Designing a minibinder against methylglyoxal synthase

The target is methylglyoxal synthase from Treponema socranskii.

Target sequence: MRRKLRIALVAHDNRKADIVDWALNNAEMLSQHRLFGTGTTGTLVRESFMKRGIASDITCMHSGPMGGDAEIAALVVRKEIDFAVFFIDDLNPQPHEADIQMLLRQCRIHNIPIACNRYSADLMITSSLWDDAGYVPKDPIYAPFDRKAFEESLKVKE

Starting binder: HHPSGEEMSEERRRLAAQFKRYRAFIAEQGHMGLDRYKNSKSPKEKEIVRQIRELLAELDRLERNGASNRQLYEVVKRIEKVNFN

The predicted pose of the binder on its target:
């Protein structure tokens, strides 16, 4: 059985054209899922899909002071992301390196697959496990923050 | 079917542990924001830094004083708003 995924799309500035091209080459598959992108990356993918007449469910993270990478990391921590594609530019200094490293760390902590280059992304999306509803990865050693349940627990009297 | 008192207590402990880790994550993001904007000359960014610094100090004070998760969560939500908006 196949399941609908929540997929984060992130790219450093010099890799944005690459991730947009990758997304377009895989648009039929990606359009079946919920996409989350940083502001610029998400916008570029959404615009590219619109130009091709491809319907998409893309949420663009509009950066607050901490940036879209931090917003994506928060989704990972809350168990709201299934897979991440993050095209990294290791050849140039990055203005948000700490945010990037935090996102990568949270994906590792929460056992979220992350593809940091095109070949890895291609392998990930062609895996029989990609959208297999019958496959249950082992849980990470931490339970993620369940905001809804936590807020409910606060409503119970002392 | 209602959970037992022991199950309810265990569930509250699990949720509290989740919140503690999430609270640490939010604080870490706040500290990264302070570092990101430490040399900013923009009045808007200086105000953001001021707000983050005050909220992180309040969170730290509440933790040291054994504040309830309700009190801590109100501060966490304020930090989230500054961090992500």
């Amino acid at each position: 059985m196949r399941r609908k995924l929540r997929i984060a799309l992130v790219a450093h500035d010099n890799r944005k054209a690459d991730i947009v091209d990758w997304a377009l080459n895989n648009a039929e598959m990606l359009s079946q899922h919920r996409l989350f992108g940083t502001g610029t990356t998400g916008t570029l993918v959404r615009e590219s899909f619109m130009k091709r007449g491809i319907a998409s469910d893309i949420t663009c993270m509009h950066s607050g002071p901490m940036g879209g990478d931090a917003e994506i990391a928060a989704l990972v921590v809350r168990k709201e992301i299934d897979f991440a594609v993050f095209f990294i530019d290791d050849l140039n200094p990055q203005p948000h390196e700490a945010d990037i490293q935090m996102l990568l760390r949270q994906c590792r902590i929460h056992n979220i697959p992350i593809a940091c280059n095109r070949y890895s992304a291609d392998l990930m999306i062609t895996s029989s496990l990609w959208d297999d509803a019958g496959y249950v990865p082992k849980d990470p050693i931490y339970a993620p923050f369940d905001r809804k349940a936590f807020e409910e627990s606060l409503k119970v009297k002392e | 079917h209602h959970p037992s008192g022991e199950e309810m207590s265990e569930e509250r402990r699990r949720l509290a542990a989740q919140f503690k880790r999430y609270r640490a994550f939010i604080a870490e993001q706040g500290h990264m924001g302070l570092d990101r904007y430490k040399n900013s000359k923009s009045p808007k960014e200086k105000e953001i830094v001021r707000q983050i610094r005050e909220l992180l100090a309040e969170l730290d004070r509440l933790e040291r004083n054994g504040a309830s998760n309700r009190q801590l969560y109100e501060v966490v939500k304020r930090i989230e708003k500054v961090n992500f908006n």

All structures and affinities here are computed predictions; none has been measured.

Step 1 tries Arg36Lys in the binder's first helix. The arginine forms a salt bridge with target Asp99, hydrogen-bonds to the backbone of Pro65 and Met66, and rests against Met66 and His96. Predicted affinity is lower, and the binder has no reliable placement. Lysine keeps the charge but probably cannot bridge several partners as the branched guanidinium group does.

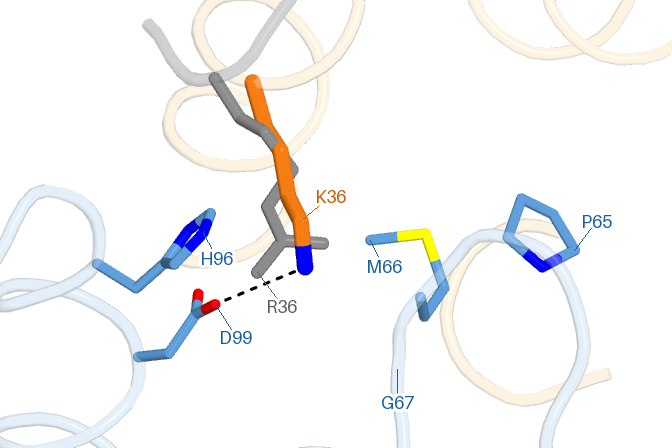
Arg36Lys, old side chain gray and new orange, with target Pro65, Met66, His96 and Asp99 in blue. Each close-up shows one of several predicted models, with close polar atoms joined by dashes; the discussion ignores those that don't recur across predictions.

Step 2 combines Ala16Ser, Arg21Tyr, Gly33Val and Asn83Leu. Binder Ala16 has no stable contact, Arg21 touches target Tyr142 and Ala143, Gly33 grazes target Met66, and Asn83 meets that methionine with a backbone hydrogen bond. Predicted affinity is about the same. Tyr21 moves to target Gln106 and Ile109, Val33 covers target Pro65 and Met66, and Leu83 loses the backbone bond. Gains and losses may cancel, and none of these mutations is kept.

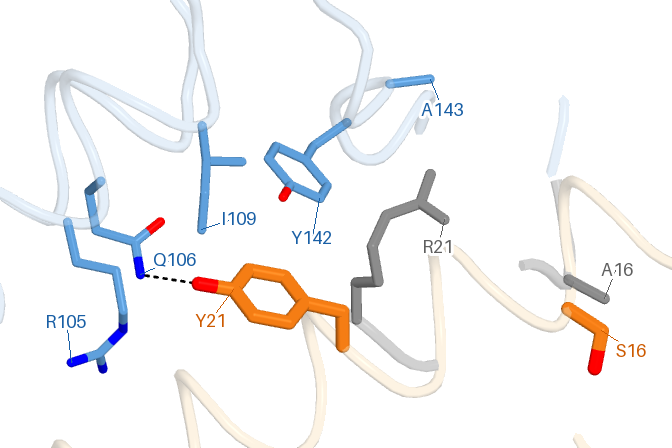
Arg21Tyr and Ala16Ser, with target Gln106, Ile109, Tyr142 and Ala143.

In step 3, Gln29Tyr replaces a glutamine that hydrogen-bonds to the backbone of target Ala70 and lies against Met102. Predicted affinity is far lower. No dependable binding mode emerges, perhaps because the rigid ring is too bulky for this space.

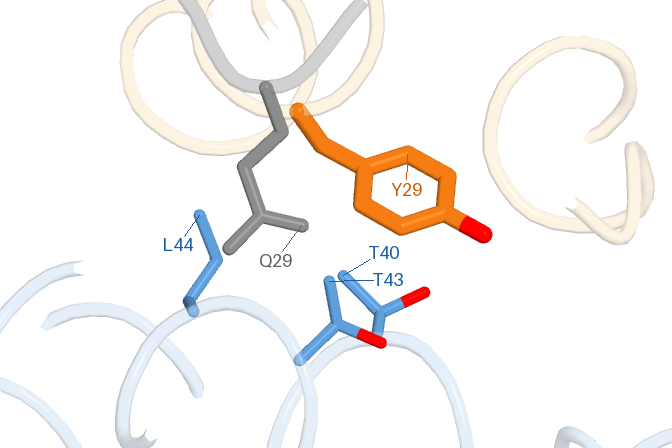
Gln29Tyr, with the old binder overlaid on the new pose, and target Thr40, Thr43 and Leu44.

Step 4, Arg21Gln, changes the arginine that lies against target Tyr142 and hydrogen-bonds to the Ala143 backbone. The result is lower predicted affinity. Glutamine touches target Ile109 instead, and may be too short to span the original partners.

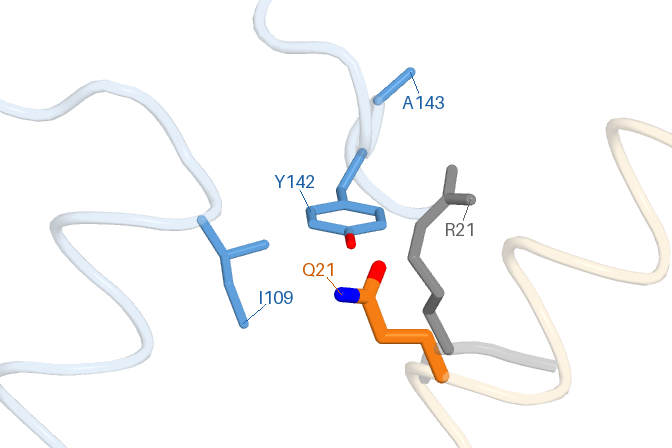
Arg21Gln, with target Ile109, Tyr142 and Ala143.

Step 5 makes Tyr73Leu in the third helix. The tyrosine hydrogen-bonds to target Arg147 and Glu151 while contacting Phe150, Glu151 and Leu154. Predicted affinity comes out far lower, and the binder's placement becomes uncertain. Leucine lacks both the ring and the hydroxyl, which likely suit this partly oily, partly charged patch.

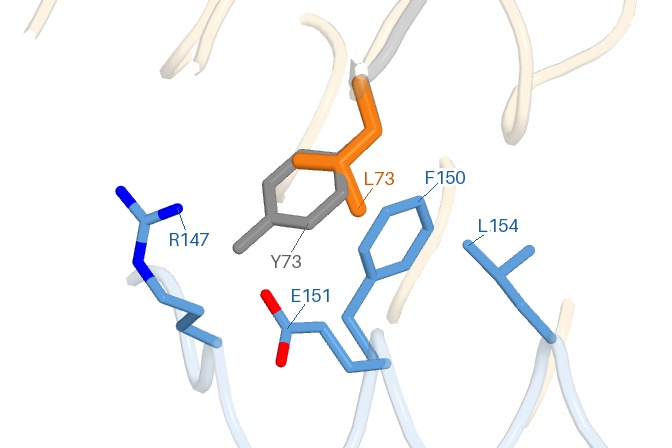
Tyr73Leu, with the old binder overlaid on the new pose, and target Arg147, Phe150, Glu151 and Leu154.

Step 6, Phe84Asn, replaces a ring seated on target Ala70, Glu71 and Ala74. Predicted affinity is lower. Asparagine finds no lasting partner, suggesting that the surface formed by these small alanines needs a large nonpolar cover.

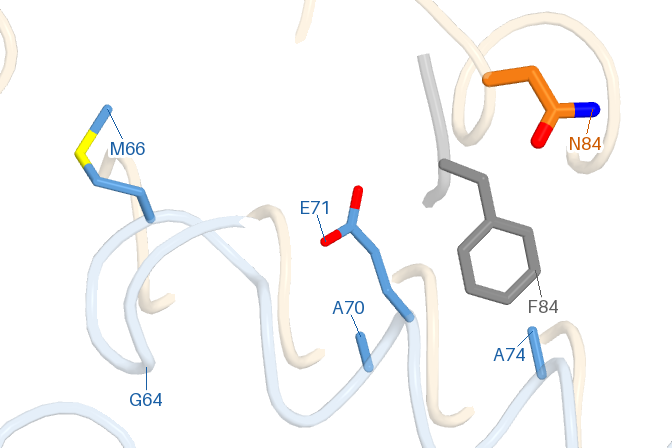
Phe84Asn, with target Ala70, Glu71 and Ala74.

Step 7 tries Gln29Leu, at the glutamine between target Ala70 and Met102. Predicted affinity is higher, and this design replaces the start as the running best. Leucine trades the backbone hydrogen bond for nonpolar contact with Ala70. Taken with the tyrosine result, this suggests a site suited to a hydrophobic side chain of moderate size.

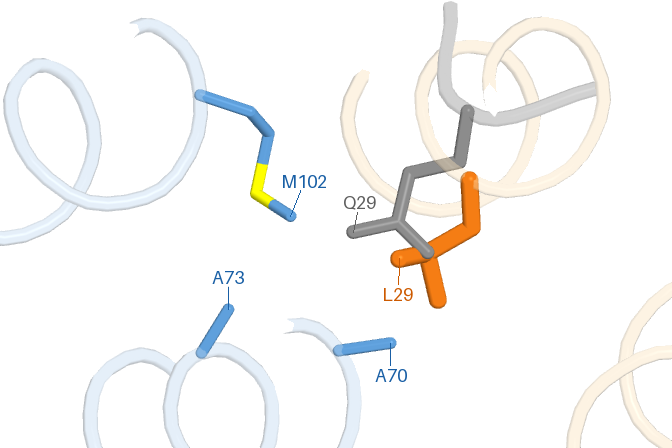
Gln29Leu, with target Ala70, Ala73 and Met102.

Step 8 makes Asn83Leu alone. In the running best, the asparagine touches target Met66 without its earlier backbone hydrogen bond. Predicted affinity hardly moves, so asparagine stays. The mutation restores that bond, but binder Leu29 loses contact with target Ala70, possibly offsetting it.

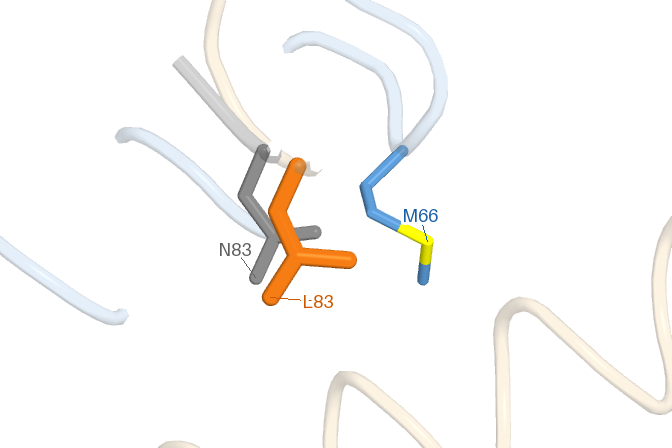
Asn83Leu, with target Met66.

Step 9, Asp35Tyr, alters a residue with no consistent target contact. Predicted affinity is probably lower. The ring only brushes target Pro95, and the contacts offer no clear explanation.

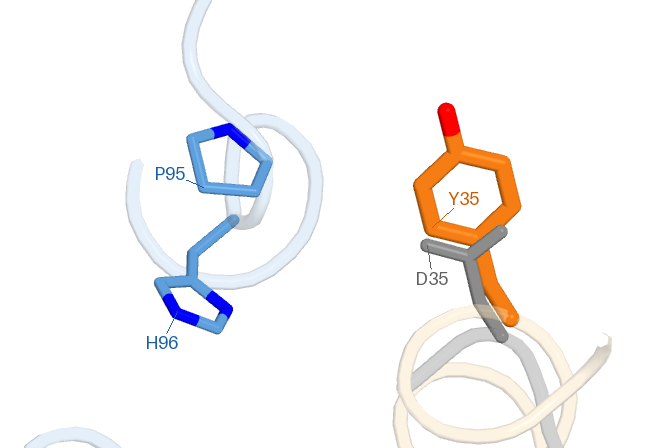
Asp35Tyr, with target Pro95 and His96.

In step 10, Tyr22Trp replaces a tyrosine that touches target Val77 and Phe145 and hydrogen-bonds to Arg147. Predicted affinity is essentially unchanged, and tyrosine stays. Tryptophan retains both nonpolar contacts without the hydrogen bond, so the ring may matter more than the hydroxyl.

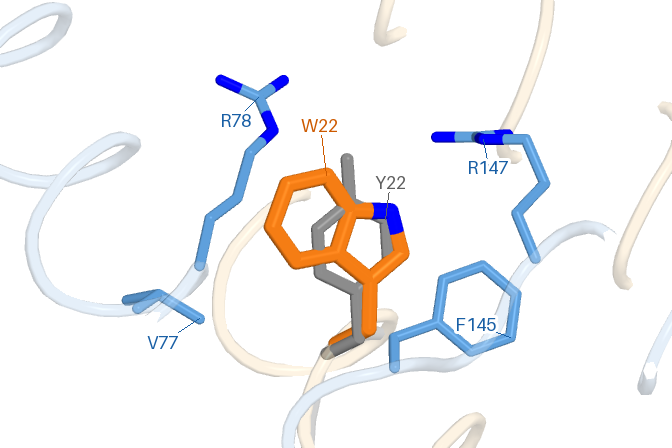
Tyr22Trp, with target Val77, Phe145 and Arg147.

Step 11, Asn83Gly, removes the side chain resting on target Met66. Higher predicted affinity makes this the running best. Glycine forms a backbone hydrogen bond with Met66, binder Phe84 now also reaches that methionine, and binder Tyr22 gains target Arg78. Leucine made the same bond in step 8 without benefit, so the gain may come from glycine letting its neighbors settle differently.

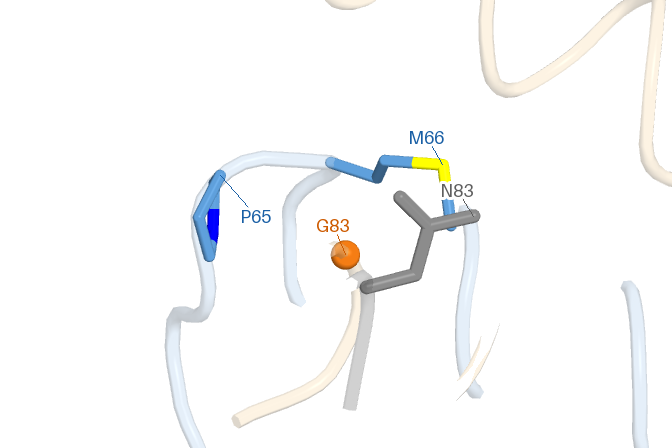
Asn83Gly, with target Pro65 and Met66.

Step 12 tries Asn69Leu, where the asparagine leans on target Phe150. Predicted affinity is lower. Leucine keeps that contact, but binder Tyr22 loses target Arg78 and binder Arg36 loses a hydrogen bond to target His96. The cost may therefore be indirect.

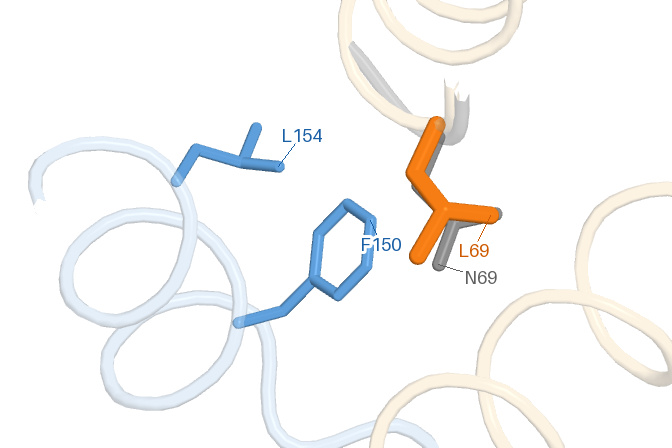
Asn69Leu, with target Phe150 and Leu154.

Step 13 combines Tyr22Phe, Asp35Glu, Asn69Leu and Gly83Leu. Binder Tyr22 contacts target Val77, Arg78, Phe145 and Arg147, while Asp35 has no stable partner, Asn69 touches target Phe150, and Gly83 bonds to the backbone of target Met66. Predicted affinity is higher, and all four mutations enter the running best.

Phe22 keeps only target Phe145, Glu35 remains free, and Leu69 and Leu83 touch target Phe150 and Met66, respectively. Binder Tyr37 regains a hydrogen bond to target Pro65, and binder Tyr73 reaches target Phe145. A more nonpolar interface may help, but no single mutation can take the credit. Asn69Leu alone lowered predicted affinity, so a favorable set can contain an individually unfavorable change.

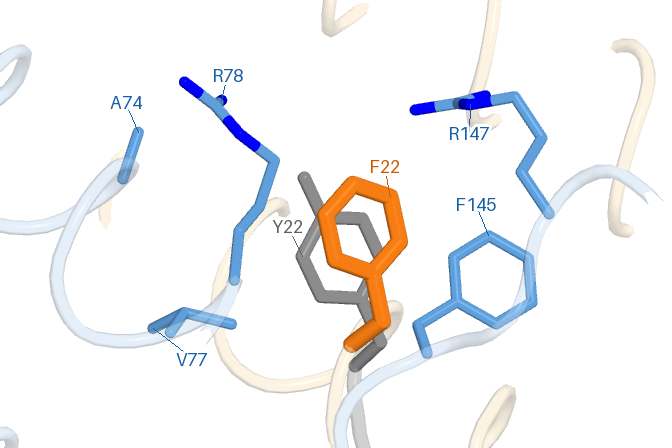
Tyr22Phe, with target Val77, Arg78, Phe145 and Arg147.

Step 14, Glu6Ala, changes a residue with no regular target partner. Predicted affinity stays level, and the mutation is not kept. Alanine is equally unengaged, and new contacts from binder Arg12 to target Val156 and Glu158 bring no evident benefit, perhaps because that chain end is mobile.

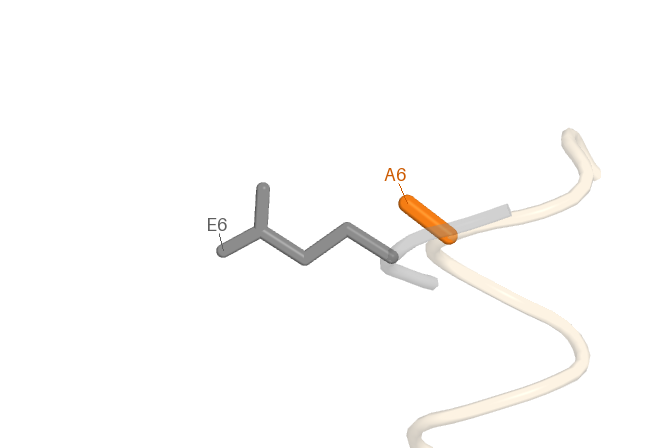
Glu6Ala, with no target residue near enough to draw.

Step 15 makes Pro3His in the binder's opening loop, where proline has no persistent target contact. There is little change in predicted affinity, so proline stays. Histidine also finds no partner, as expected for a position outside the interface.

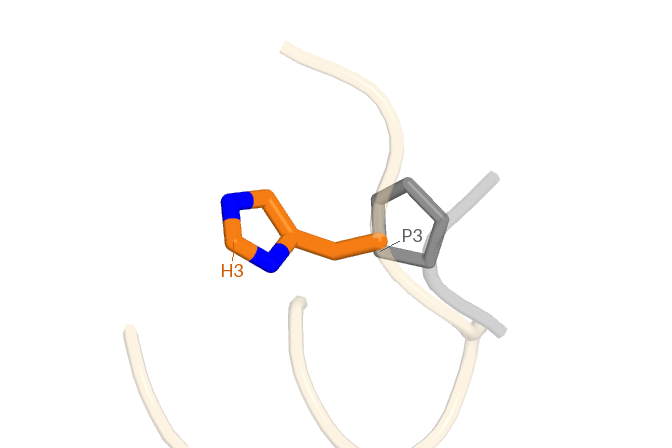
Pro3His, with no target residue near enough to draw.

In step 16, Gln18Glu changes a glutamine that lies along target Ala143, Pro144 and Phe145 and hydrogen-bonds to the Asp146 backbone. Predicted affinity is slightly lower. Glutamate keeps that bond but loses Pro144, and binder Arg21 loses its bond to target Ala143. A negative charge near Asp146 may also be unwelcome.

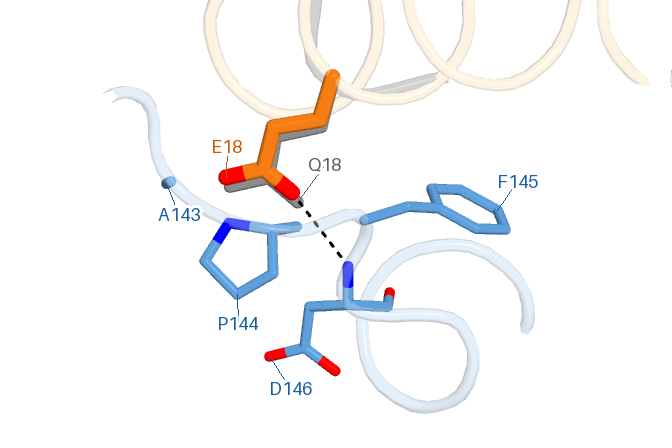
Gln18Glu, with target Ala143, Pro144, Phe145 and Asp146.

Step 17, Phe25Ile, replaces a ring nestled among target Ala73, Ala74, Val77 and Gln106. Far lower predicted affinity follows. Isoleucine reaches Val77 and Gln106 but neither alanine. Although hydrophobic, the shorter, branched side chain apparently cannot fill the same space.

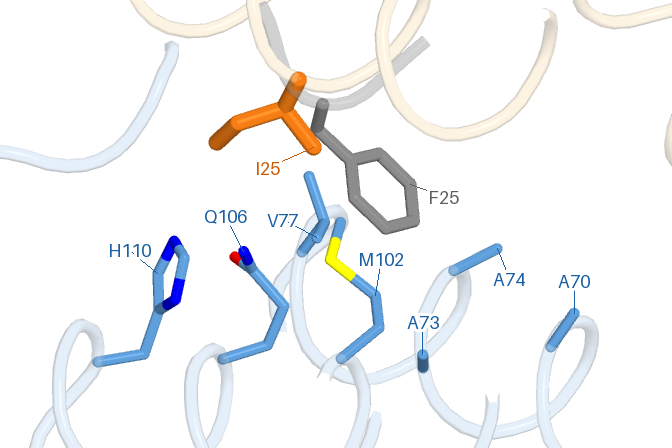
Phe25Ile, with target Ala73, Ala74, Val77 and Gln106.

Step 18 tries Leu15Arg, where leucine sits against target Ala149 and Phe150. Predicted affinity is lower. Arginine keeps both contacts and adds target Ser153, but binder Gln18 loses its bond to target Asp146. Placing a charge on this nonpolar patch probably costs more than the extra contact returns.

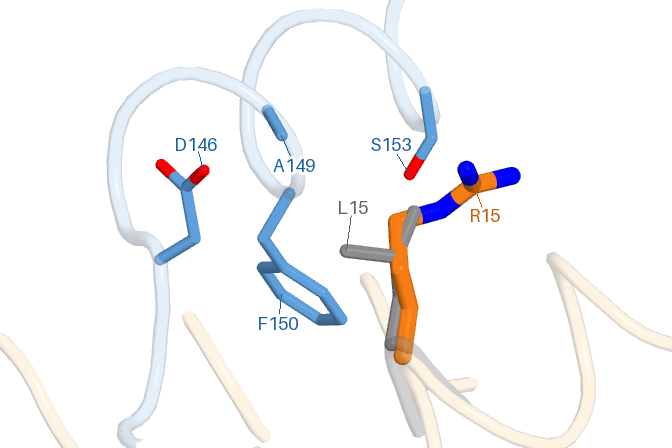
Leu15Arg, with target Asp146, Ala149, Phe150 and Ser153.

The best design overall comes from step 13. It differs from the start by Tyr22Phe, Gln29Leu, Asp35Glu, Asn69Leu and Asn83Leu, and has far higher predicted affinity and a confidently modelled interface.

Final binder: HHPSGEEMSEERRRLAAQFKRFRAFIAELGHMGLERYKNSKSPKEKEIVRQIRELLAELDRLERNGASLRQLYEVVKRIEKVLFN

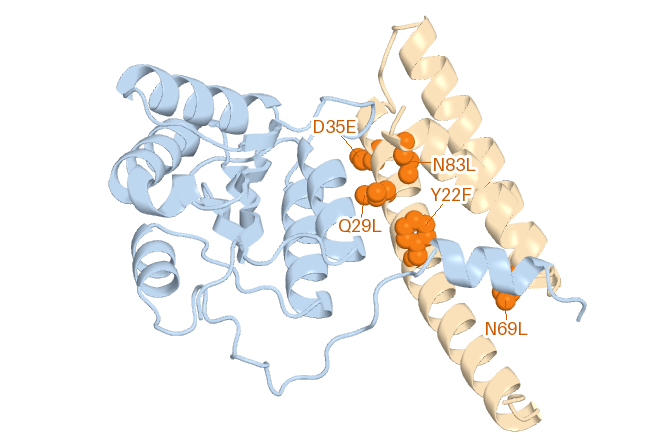
The final complex, target pale blue and binder pale orange, with side chains that differ from the start as orange spheres.

Against this target, the predictions favor a closely fitted nonpolar center: phenylalanines at binder positions 25 and 84 over the target's alanine-rich helix, and leucine at 29 between target Ala70 and Met102. Around it, they favor side chains that both pack and make polar bonds: Arg36 at target His96 and Asp99, Tyr73 at target Arg147, Phe150 and Glu151, and Arg21 and neutral Gln18 along the target loop from Tyr142 to Asp146. Binder position 15 does better with leucine than with arginine.

Binder position 22 accepts several aromatic rings, 69 and 83 are best judged together with accompanying mutations, and the changes tried at 3 and 6 matter little. The predictions argue against shortening the arginines at 21 and 36, removing the rings at 25, 73 or 84, putting a bulky ring at 29, or adding charge at 15 or 18.